Side-chain swaps in a nanobody against a bacterial nucleotidyltransferase

The target was a bacterial nucleotidyltransferase, or possibly one domain of it: MKSDIAYALEKLKDAVERLKEGVAAAGSGLEKDGVIQRFEFSFELMWKAGKLILEDKGIIAANPKDVLKGMFRQGWLKNENGALDMLEDRNKMAHVYSRKAAEVIYVRIKESHADYIEQAYKSLNSAVKEDK

The starting nanobody, numbered sequentially along its chain, was: QVQLQESGGGLVQAGGSLRLSCVASGRTFSGDAMVWFRQAPGKERKFVAAIVDDLIFLAESVKGRFTISRDNAKNTVHLQMNSLKPEDTAVYYCHSGKFGSRPEYWGKGTQVTVSS

Backbone model:
């Protein structure tokens, strides 16, 4: 395993653990904001780790959407729609101007996104270990 | 006291349409995020659509087919489902919550069955 891929996966593992912990514990608005930030960070680490692994296989993807589609084609993601849903929520956060919109994103993180990123980490980690 | 009641489910053939409604009672929900979820048998619950004021969220799997709208005068949210597919078969739940300040509310659900 190349050192930059190993580092990316280690960072992603830690981020997933913190995200899941936040989802399990959050109750206040401030705590929910923290979960949203952990989601943003974890999602960024997920697709960037996937990008590094794709590049190691000779597959170049220029933007997050193409990286996610490439990761899906490799069998590292459980479904394409779930990944695109996360990308949409991440993009909306760049323009979030409303506490109410943050509430919808929090619900999607709690109900789907946190578990999705965890499963993606496990799949990426397994794929890299099997390619020794 | 506070209740969400879904209606409009049923059996429809693939390619057909249904319109779901969620009526809130006990208080006005005009300031809330109103969300539709669905759950197929043996599967985890999935986000479908949400409306917050004029801001609309749609799951990628339903974009171009489903539309969400709100009638604040009737305290009602609608989900228009067009071009239905067998994979849309599920119990559809209405959900209401306000970030950080109110309890979450869930309806009992309405069954949608899409036959091939």
């Amino acid at each position: 395993m190349k050192s930059d891929i190993a580092y990316a996966l280690e960072k992603l593992k830690d981020a997933v653990e913190r995200l899941k912990e936040g989802v399990a514990a959050a109750g206040s608005g401030l705590e929910k904001d923290g979960v949203i930030q952990r989601f943003e960070f974890s999602f960024e680490l997920m697709w960037k780790a996937g990008k590094l692994i794709l590049e190691d296989k000779g597959i170049i993807a220029a933007n997050p959407k193409d990286v996610l589609k490439g990761m899906f084609r490799q069998g590292w993601l459980k479904n394409e729609n779930g990944a695109l849903d996360m990308l949409e929520d991440r993009n909306k956060m760049a323009h979030v101007y409303s506490r109410k919109a943050a509430e919808v994103i929090y619900v999607r993180i709690k109900e789907s996104h946190a578990d999705y990123i965890e499963q993606a980490y496990k799949s990426l980690n397994s794929a890299v270990k099997e390619d020794k | 006291q506070v209740q969400l009641q879904e209606s409009g489910g049923g059996l429809v053939q693939a390619g057909g349409s249904l319109r779901l409604s969620c009526v809130a009672s006990g208080r006005t929900f005009s300031g809330d995020a109103m969300v539709w979820f669905r759950q197929a048998p043996g599967k985890e619950r999935k986000f479908v659509a949400a409306i917050v004021d004029d801001l609309i969220f749609l799951a990628e799997s339903v974009k171009g087919r489903f539309t969400i709208s709100r009638d604040n005068a009737k305290n009602t949210v609608h989900l228009q489902m067009n071009s239905l597919k067998p994979e849309d078969t599920a119990v559809y739940y209405c959900h209401s919550g306000k970030f950080g300040s109110r309890p979450e509310y869930w309806g009992k659900g309405t069954q949608v069955t899409v036959s091939s």

Every structure and outcome described here was predicted by computation, and none was measured.

The first design made the swap I56L in CDR2 and gave a predicted gain. The nanobody's Ile56 had only grazed the target's Lys92, whereas Leu56 formed a backbone hydrogen bond with it. Elsewhere, Phe99 in CDR3 picked up packing against target Val107. Leucine branches farther from the main chain than isoleucine, which may have let the backbone settle more comfortably. This design became the reference.

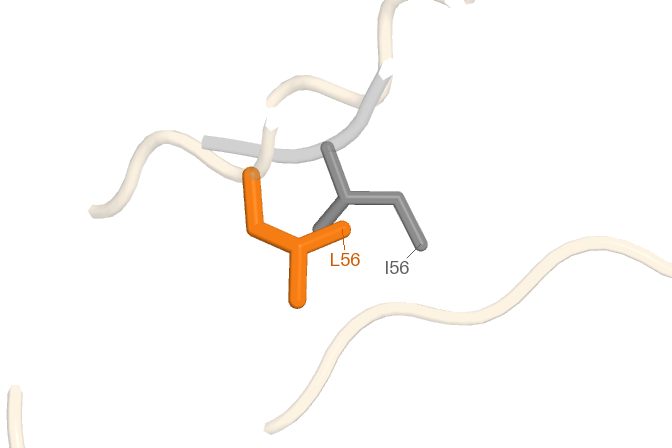
The I56L swap is shown with the old side chain in gray and the new in orange, while target residues, blue in other close-ups, are too distant to appear. Here and below, any dashes link polar atoms that lie close in one sampled model; the text follows the consensus of the predictions, so the two can differ.

F57N/F99T produced a large predicted loss. In the reference, the nanobody's Phe57 lay against target Lys92, Val104, Ile105 and Arg108, while its Phe99 covered target Glu103, Val104 and Val107 and made a backbone hydrogen bond to Lys32. The variant could not be placed reliably on the target. Small polar side chains probably could not replace the greasy surface of two rings.

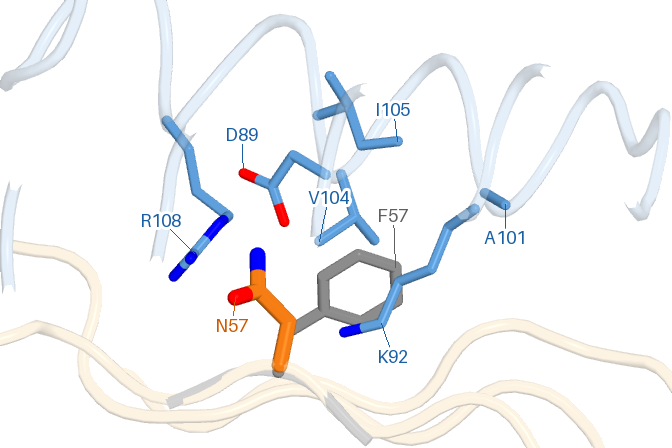
F57N is overlaid on the reference pose among target Asp89, Lys92, Val104, Ile105 and Arg108.

With D32S/L55F, the result was a predicted loss. Ser32 in CDR1 stayed at the fringe of target Lys100, as the aspartate had. Phe55 in CDR2 kept the leucine's contact with target Val96 and added Lys92, but the nanobody's Phe99 lost its packing on target Val107. A contact gained locally may thus have been paid for elsewhere.

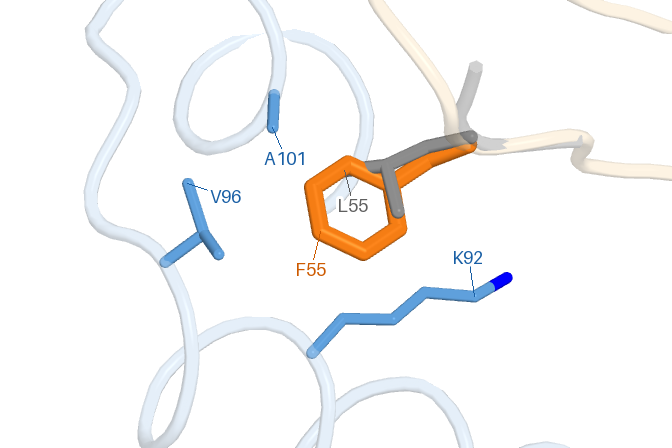
L55F is shown beside target Lys92, Val96 and Ala101.

V35I/F57R brought a large predicted loss. Val35 in CDR1 had hardly reached target Val104, while the nanobody's Phe57 had packed extensively, and no dependable binding arrangement emerged after the swaps. Arginine would put a positive charge beside target Lys92 and Arg108, a plausible cause, although the added bulk at position 35 could have contributed.

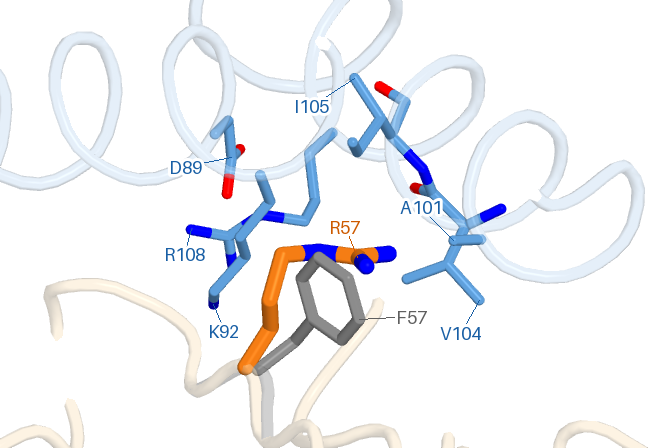
F57R is superimposed on the reference pose near target Lys92, Val104, Ile105 and Arg108.

For L56N/F57M, the predicted loss was also large. These swaps replaced the leucine that made a backbone hydrogen bond with target Lys92 and the neighboring ring that rested on target Val104 and Ile105. The complex was too uncertain to interpret. Methionine is hydrophobic but flexible, so the site may need a rigid ring, or asparagine may have unsettled the loop.

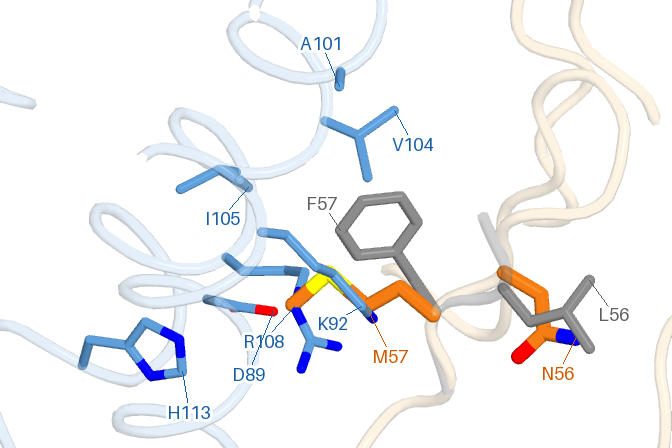
L56N/F57M is laid onto the reference pose with target Lys92, Val104, Ile105 and Arg108.

The CDR3 pair F99L/S101G yielded a predicted gain. Leu99 kept the phenylalanine's packing on target Glu103 and Val104, gave up Val107, and made a backbone hydrogen bond to Glu103 in place of the one to Lys32. Nanobody position 101 had no consistent target contact before or after. A smaller hydrophobe may have fitted better, or glycine may have eased the loop's shape. Both swaps joined I56L in the new reference.

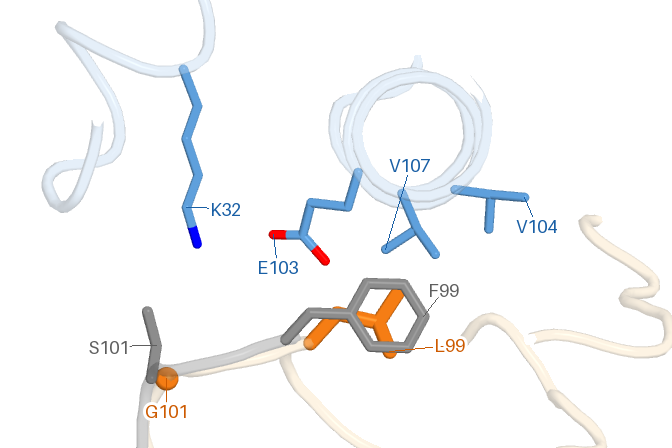
F99L/S101G appears with target Lys32, Glu103, Val104 and Val107.

F57Q/L58N led to a large predicted loss. The nanobody's Leu58 had made a backbone hydrogen bond to target Arg108, next to the patch covered by Phe57. With polar amides at both positions, the nanobody had no well-defined placement. Glutamine was probably a poor partner for target Val104 and Ile105, though its effect was not separated from that of L58N.

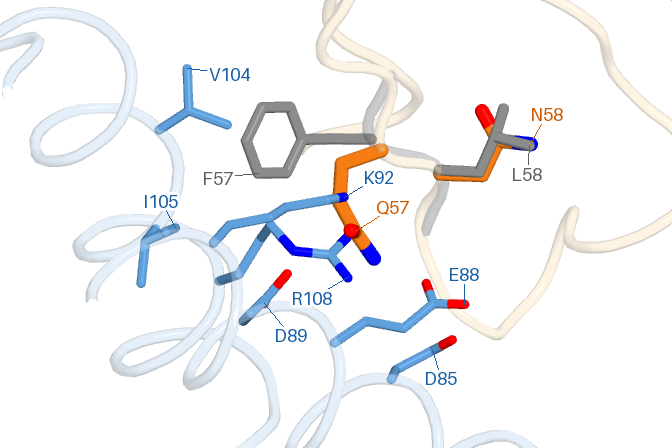
F57Q/L58N is overlaid on the reference pose near target Asp85, Glu88, Lys92, Val104 and Arg108.

The single swap L55V gave a predicted loss. The nanobody's Leu55 had rested against target Val96, whereas the shorter valine touched target Lys92 instead. Both side chains are hydrophobic, which suggests that reach and shape mattered here.

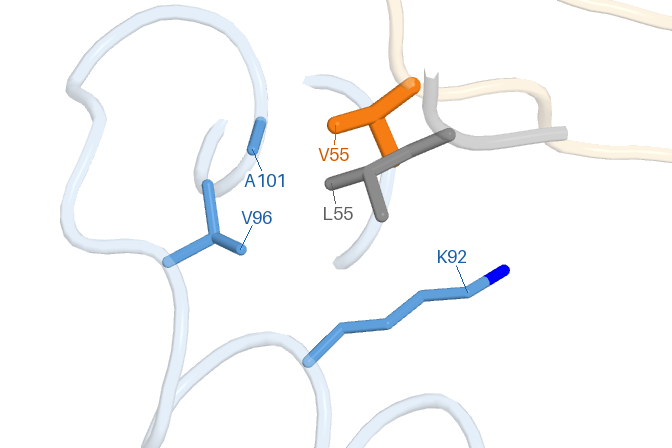
L55V is drawn with target Lys92, Val96 and Ala101.

V52I/K98D came out as a large predicted loss. Ile52 in CDR2 retained packing on target Lys100 and Ala101 and added Val104, and the nanobody's Ala33 gained contact with Lys100. Position 98 in CDR3 remained at the edge of target Glu103. These contacts did not explain the loss. Crowding by isoleucine or repulsion between the new aspartate and Glu103 could have played a part.

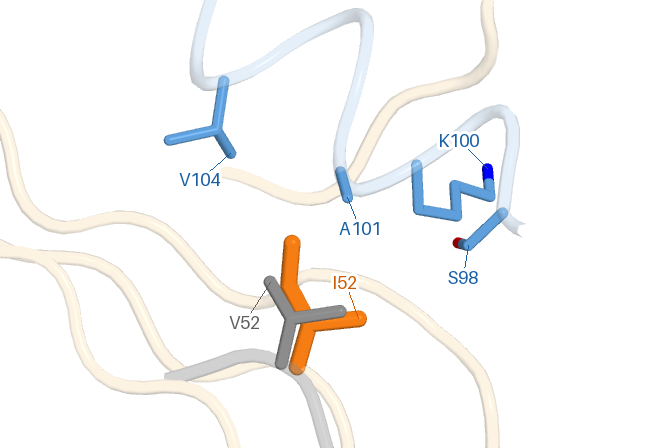
V52I is shown among target Ser98, Lys100, Ala101 and Val104.

On its own, A50I in CDR2 caused a large predicted loss. The methyl group of Ala50 had sat against target Val104, and with isoleucine there, no trustworthy complex was obtained. The likeliest reading is that alanine already filled the available space, so a larger side chain held the surfaces apart.

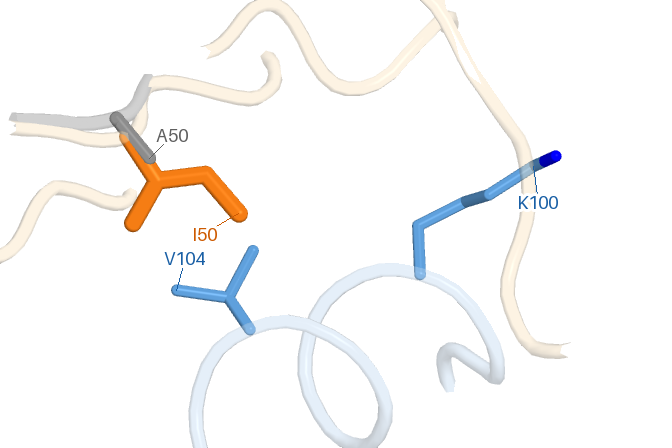
A50I is superimposed on the reference pose beside target Lys100 and Val104.

L55F, this time alone, resulted in a predicted loss. The ring packed on target Lys92 and gave up the leucine's contact with Val96. Valine had done the same, but the earlier design containing Phe55 had lost ground even while touching Val96. Leucine's overall fit therefore seemed to matter more than that one contact.

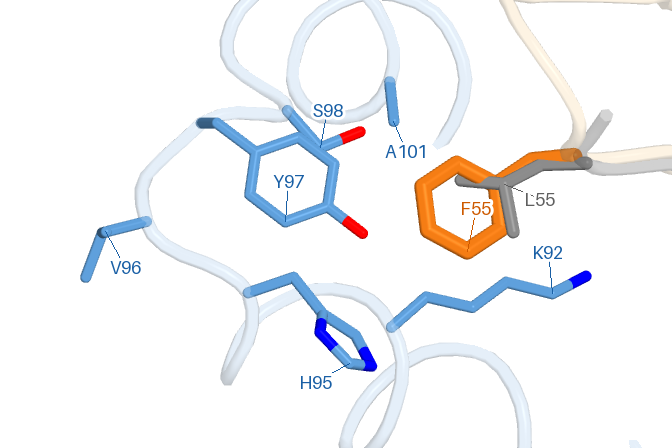
L55F appears with target Lys92, His95, Val96, Tyr97, Ser98 and Ala101.

In CDR3, G97T/K98A registered a predicted loss. Thr97, like the glycine, made no lasting target contact, and position 98 went from brushing target Glu103 to brushing Lys100. The larger changes were indirect. The nanobody's Leu99 lost its hydrogen bond and packing with target Glu103 and met Arg99, while the salt bridge to target Lys100 passed from nanobody Asp32 to Asp53. The swapped residues may have helped to position the loop.

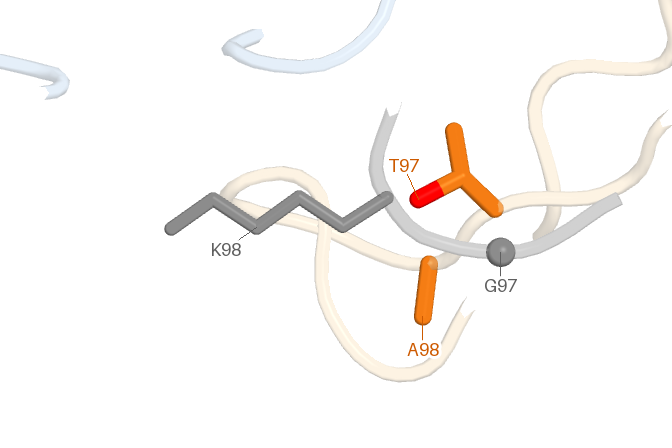
G97T/K98A is shown with the old nanobody laid onto the new pose and no target residue near enough to draw.

G97Q/L99W also returned a predicted loss. The nanobody's Gln97 now packed on target Glu103, but Trp99 lay against target Lys100 and made none of the leucine's contacts with Glu103 and Val104. The salt bridge from nanobody Asp32 to Lys100 disappeared too. Tryptophan may have been too bulky for the place leucine occupied.

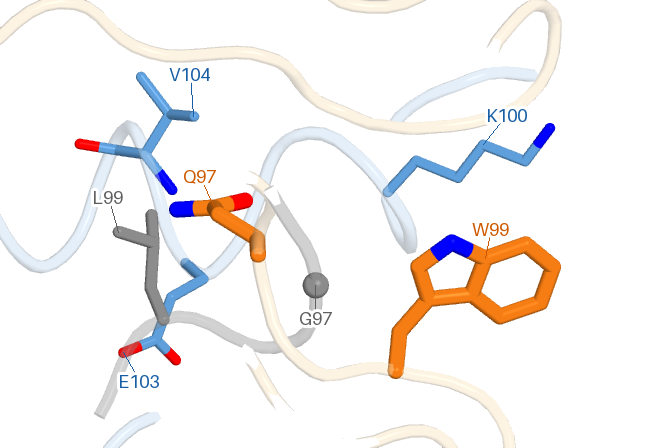
G97Q/L99W is drawn near target Lys100, Glu103 and Val104, with the old nanobody laid onto the new pose.

Combining swaps as D32S/F57Q gave a large predicted loss. Serine removed the charge that paired with target Lys100 in this reference, glutamine removed the ring that spanned target Lys92, Val104, Ile105 and Arg108, and the nanobody's position became uncertain. Since every design lacking Phe57 had fared this way, the missing ring was the stronger suspect.

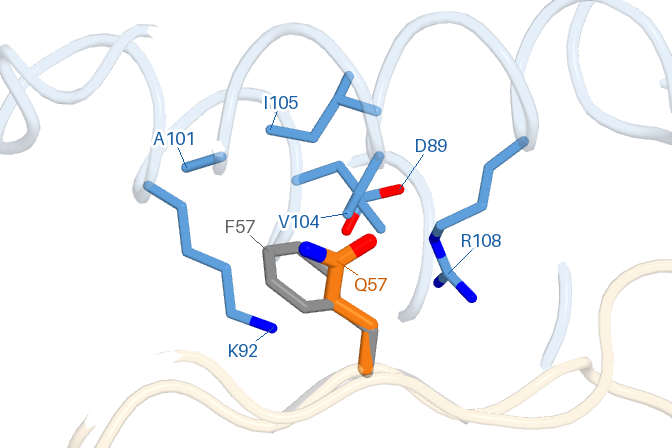
F57Q is overlaid on the reference pose among target Lys92, Ala101, Val104, Ile105 and Arg108.

A33W/V52I incurred a large predicted loss. Ala33 in CDR1 had been in marginal contact with target Lys100 and Val104, and the nanobody's Val52 had packed on Lys100 and Ala101. The variant found no convincing fit. Enlarging both residues probably overfilled this region, so a light contact need not signal spare room.

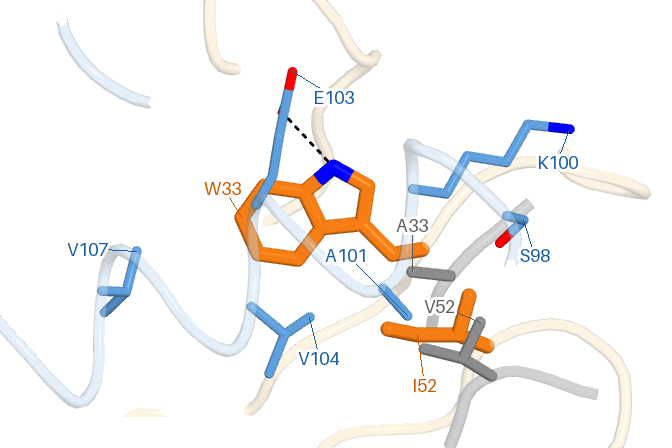
A33W/V52I is shown with target Lys100, Ala101, Glu103, Val104 and Val107.

For L58Y/K98L, the outcome was a predicted loss. The nanobody's Tyr58 preserved the backbone hydrogen bond to target Arg108, and Leu98 only skimmed target Glu103, as the lysine had. However, nanobody Leu99 lost its hydrogen bond to Glu103 and its packing on Val104 while gaining target Arg99, and nanobody Asp32 lost its salt bridge to Lys100. The cost again appeared to fall on other residues.

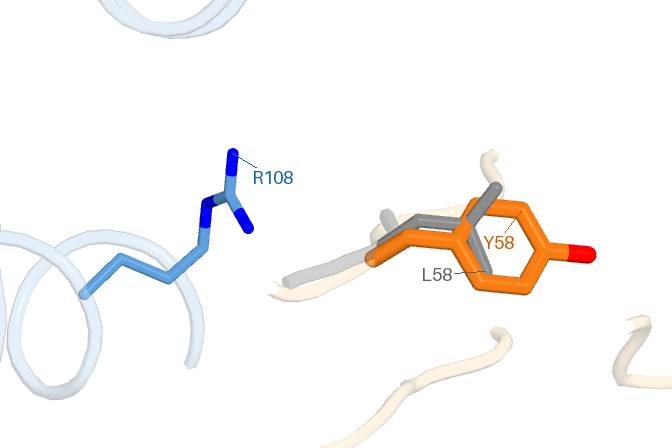
L58Y is drawn beside target Arg108.

The CDR1 pair F29I/G31D delivered a predicted gain. Position 29 had no stable target contact with either side chain. Gly31 had scarcely met target Lys100, whereas Asp31 formed a backbone hydrogen bond with it. The nanobody's Phe57 added packing on target Ala101, and its Leu99 on Val107, although its Asp32 lost the salt bridge to Lys100. An acidic residue may suit the lysine's surroundings, but neither swap was tested alone. Both were carried forward.

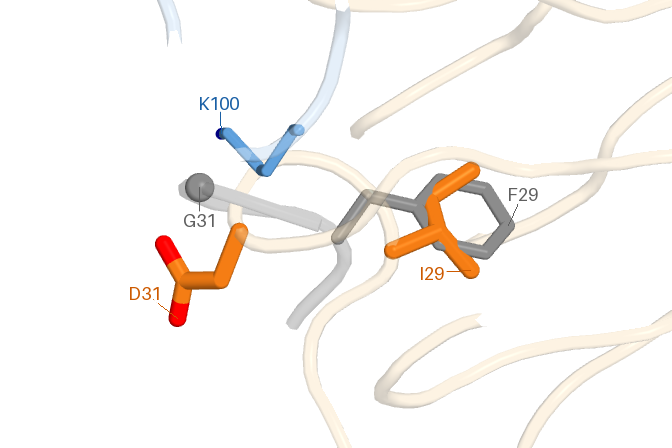
F29I/G31D is shown with target Lys100.

The best design overall combined F29I/G31D/I56L/F99L/S101G, with a confidently modelled interface and a large predicted gain over the start. Its sequence was: QVQLQESGGGLVQAGGSLRLSCVASGRTISDDAMVWFRQAPGKERKFVAAIVDDLLFLAESVKGRFTISRDNAKNTVHLQMNSLKPEDTAVYYCHSGKLGGRPEYWGKGTQVTVSS

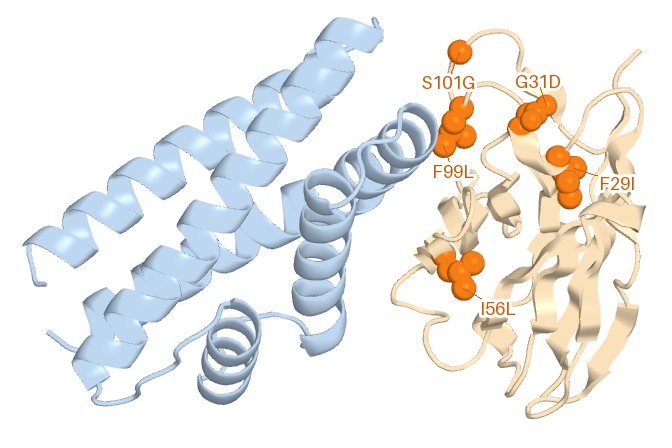
The whole final complex is shown with the target in pale blue, the nanobody in pale orange and the side chains that differ from the start as orange spheres.

The predictions favored a binder that covered the target helix bearing Ala101, Val104, Ile105 and Val107 with hydrophobic side chains of well-matched size. On the nanobody, that meant an aromatic ring at 57, a small alanine at 50, valine at 52 and leucine at 99, supported by framework Phe47. Leucine was also preferred at 55 and 56. The evidence for positions 50, 55 and 56 included single swaps, while that for 52, 57 and 99 came from pairs.

Around this core, the favored design made backbone hydrogen bonds from its Asp31, Leu56, Leu58 and Leu99 to target Lys100, Lys92, Arg108 and Glu103, respectively. Its charges were complementary, with nanobody Asp53 facing target Lys100 and nanobody Lys63 facing target Asp85 and Glu88. On the binder, the predictions argued against replacing Phe57, adding bulk at 33, 50 or 52, resizing Leu55, or disturbing Gly97 and Lys98, even where such a design gained a new contact.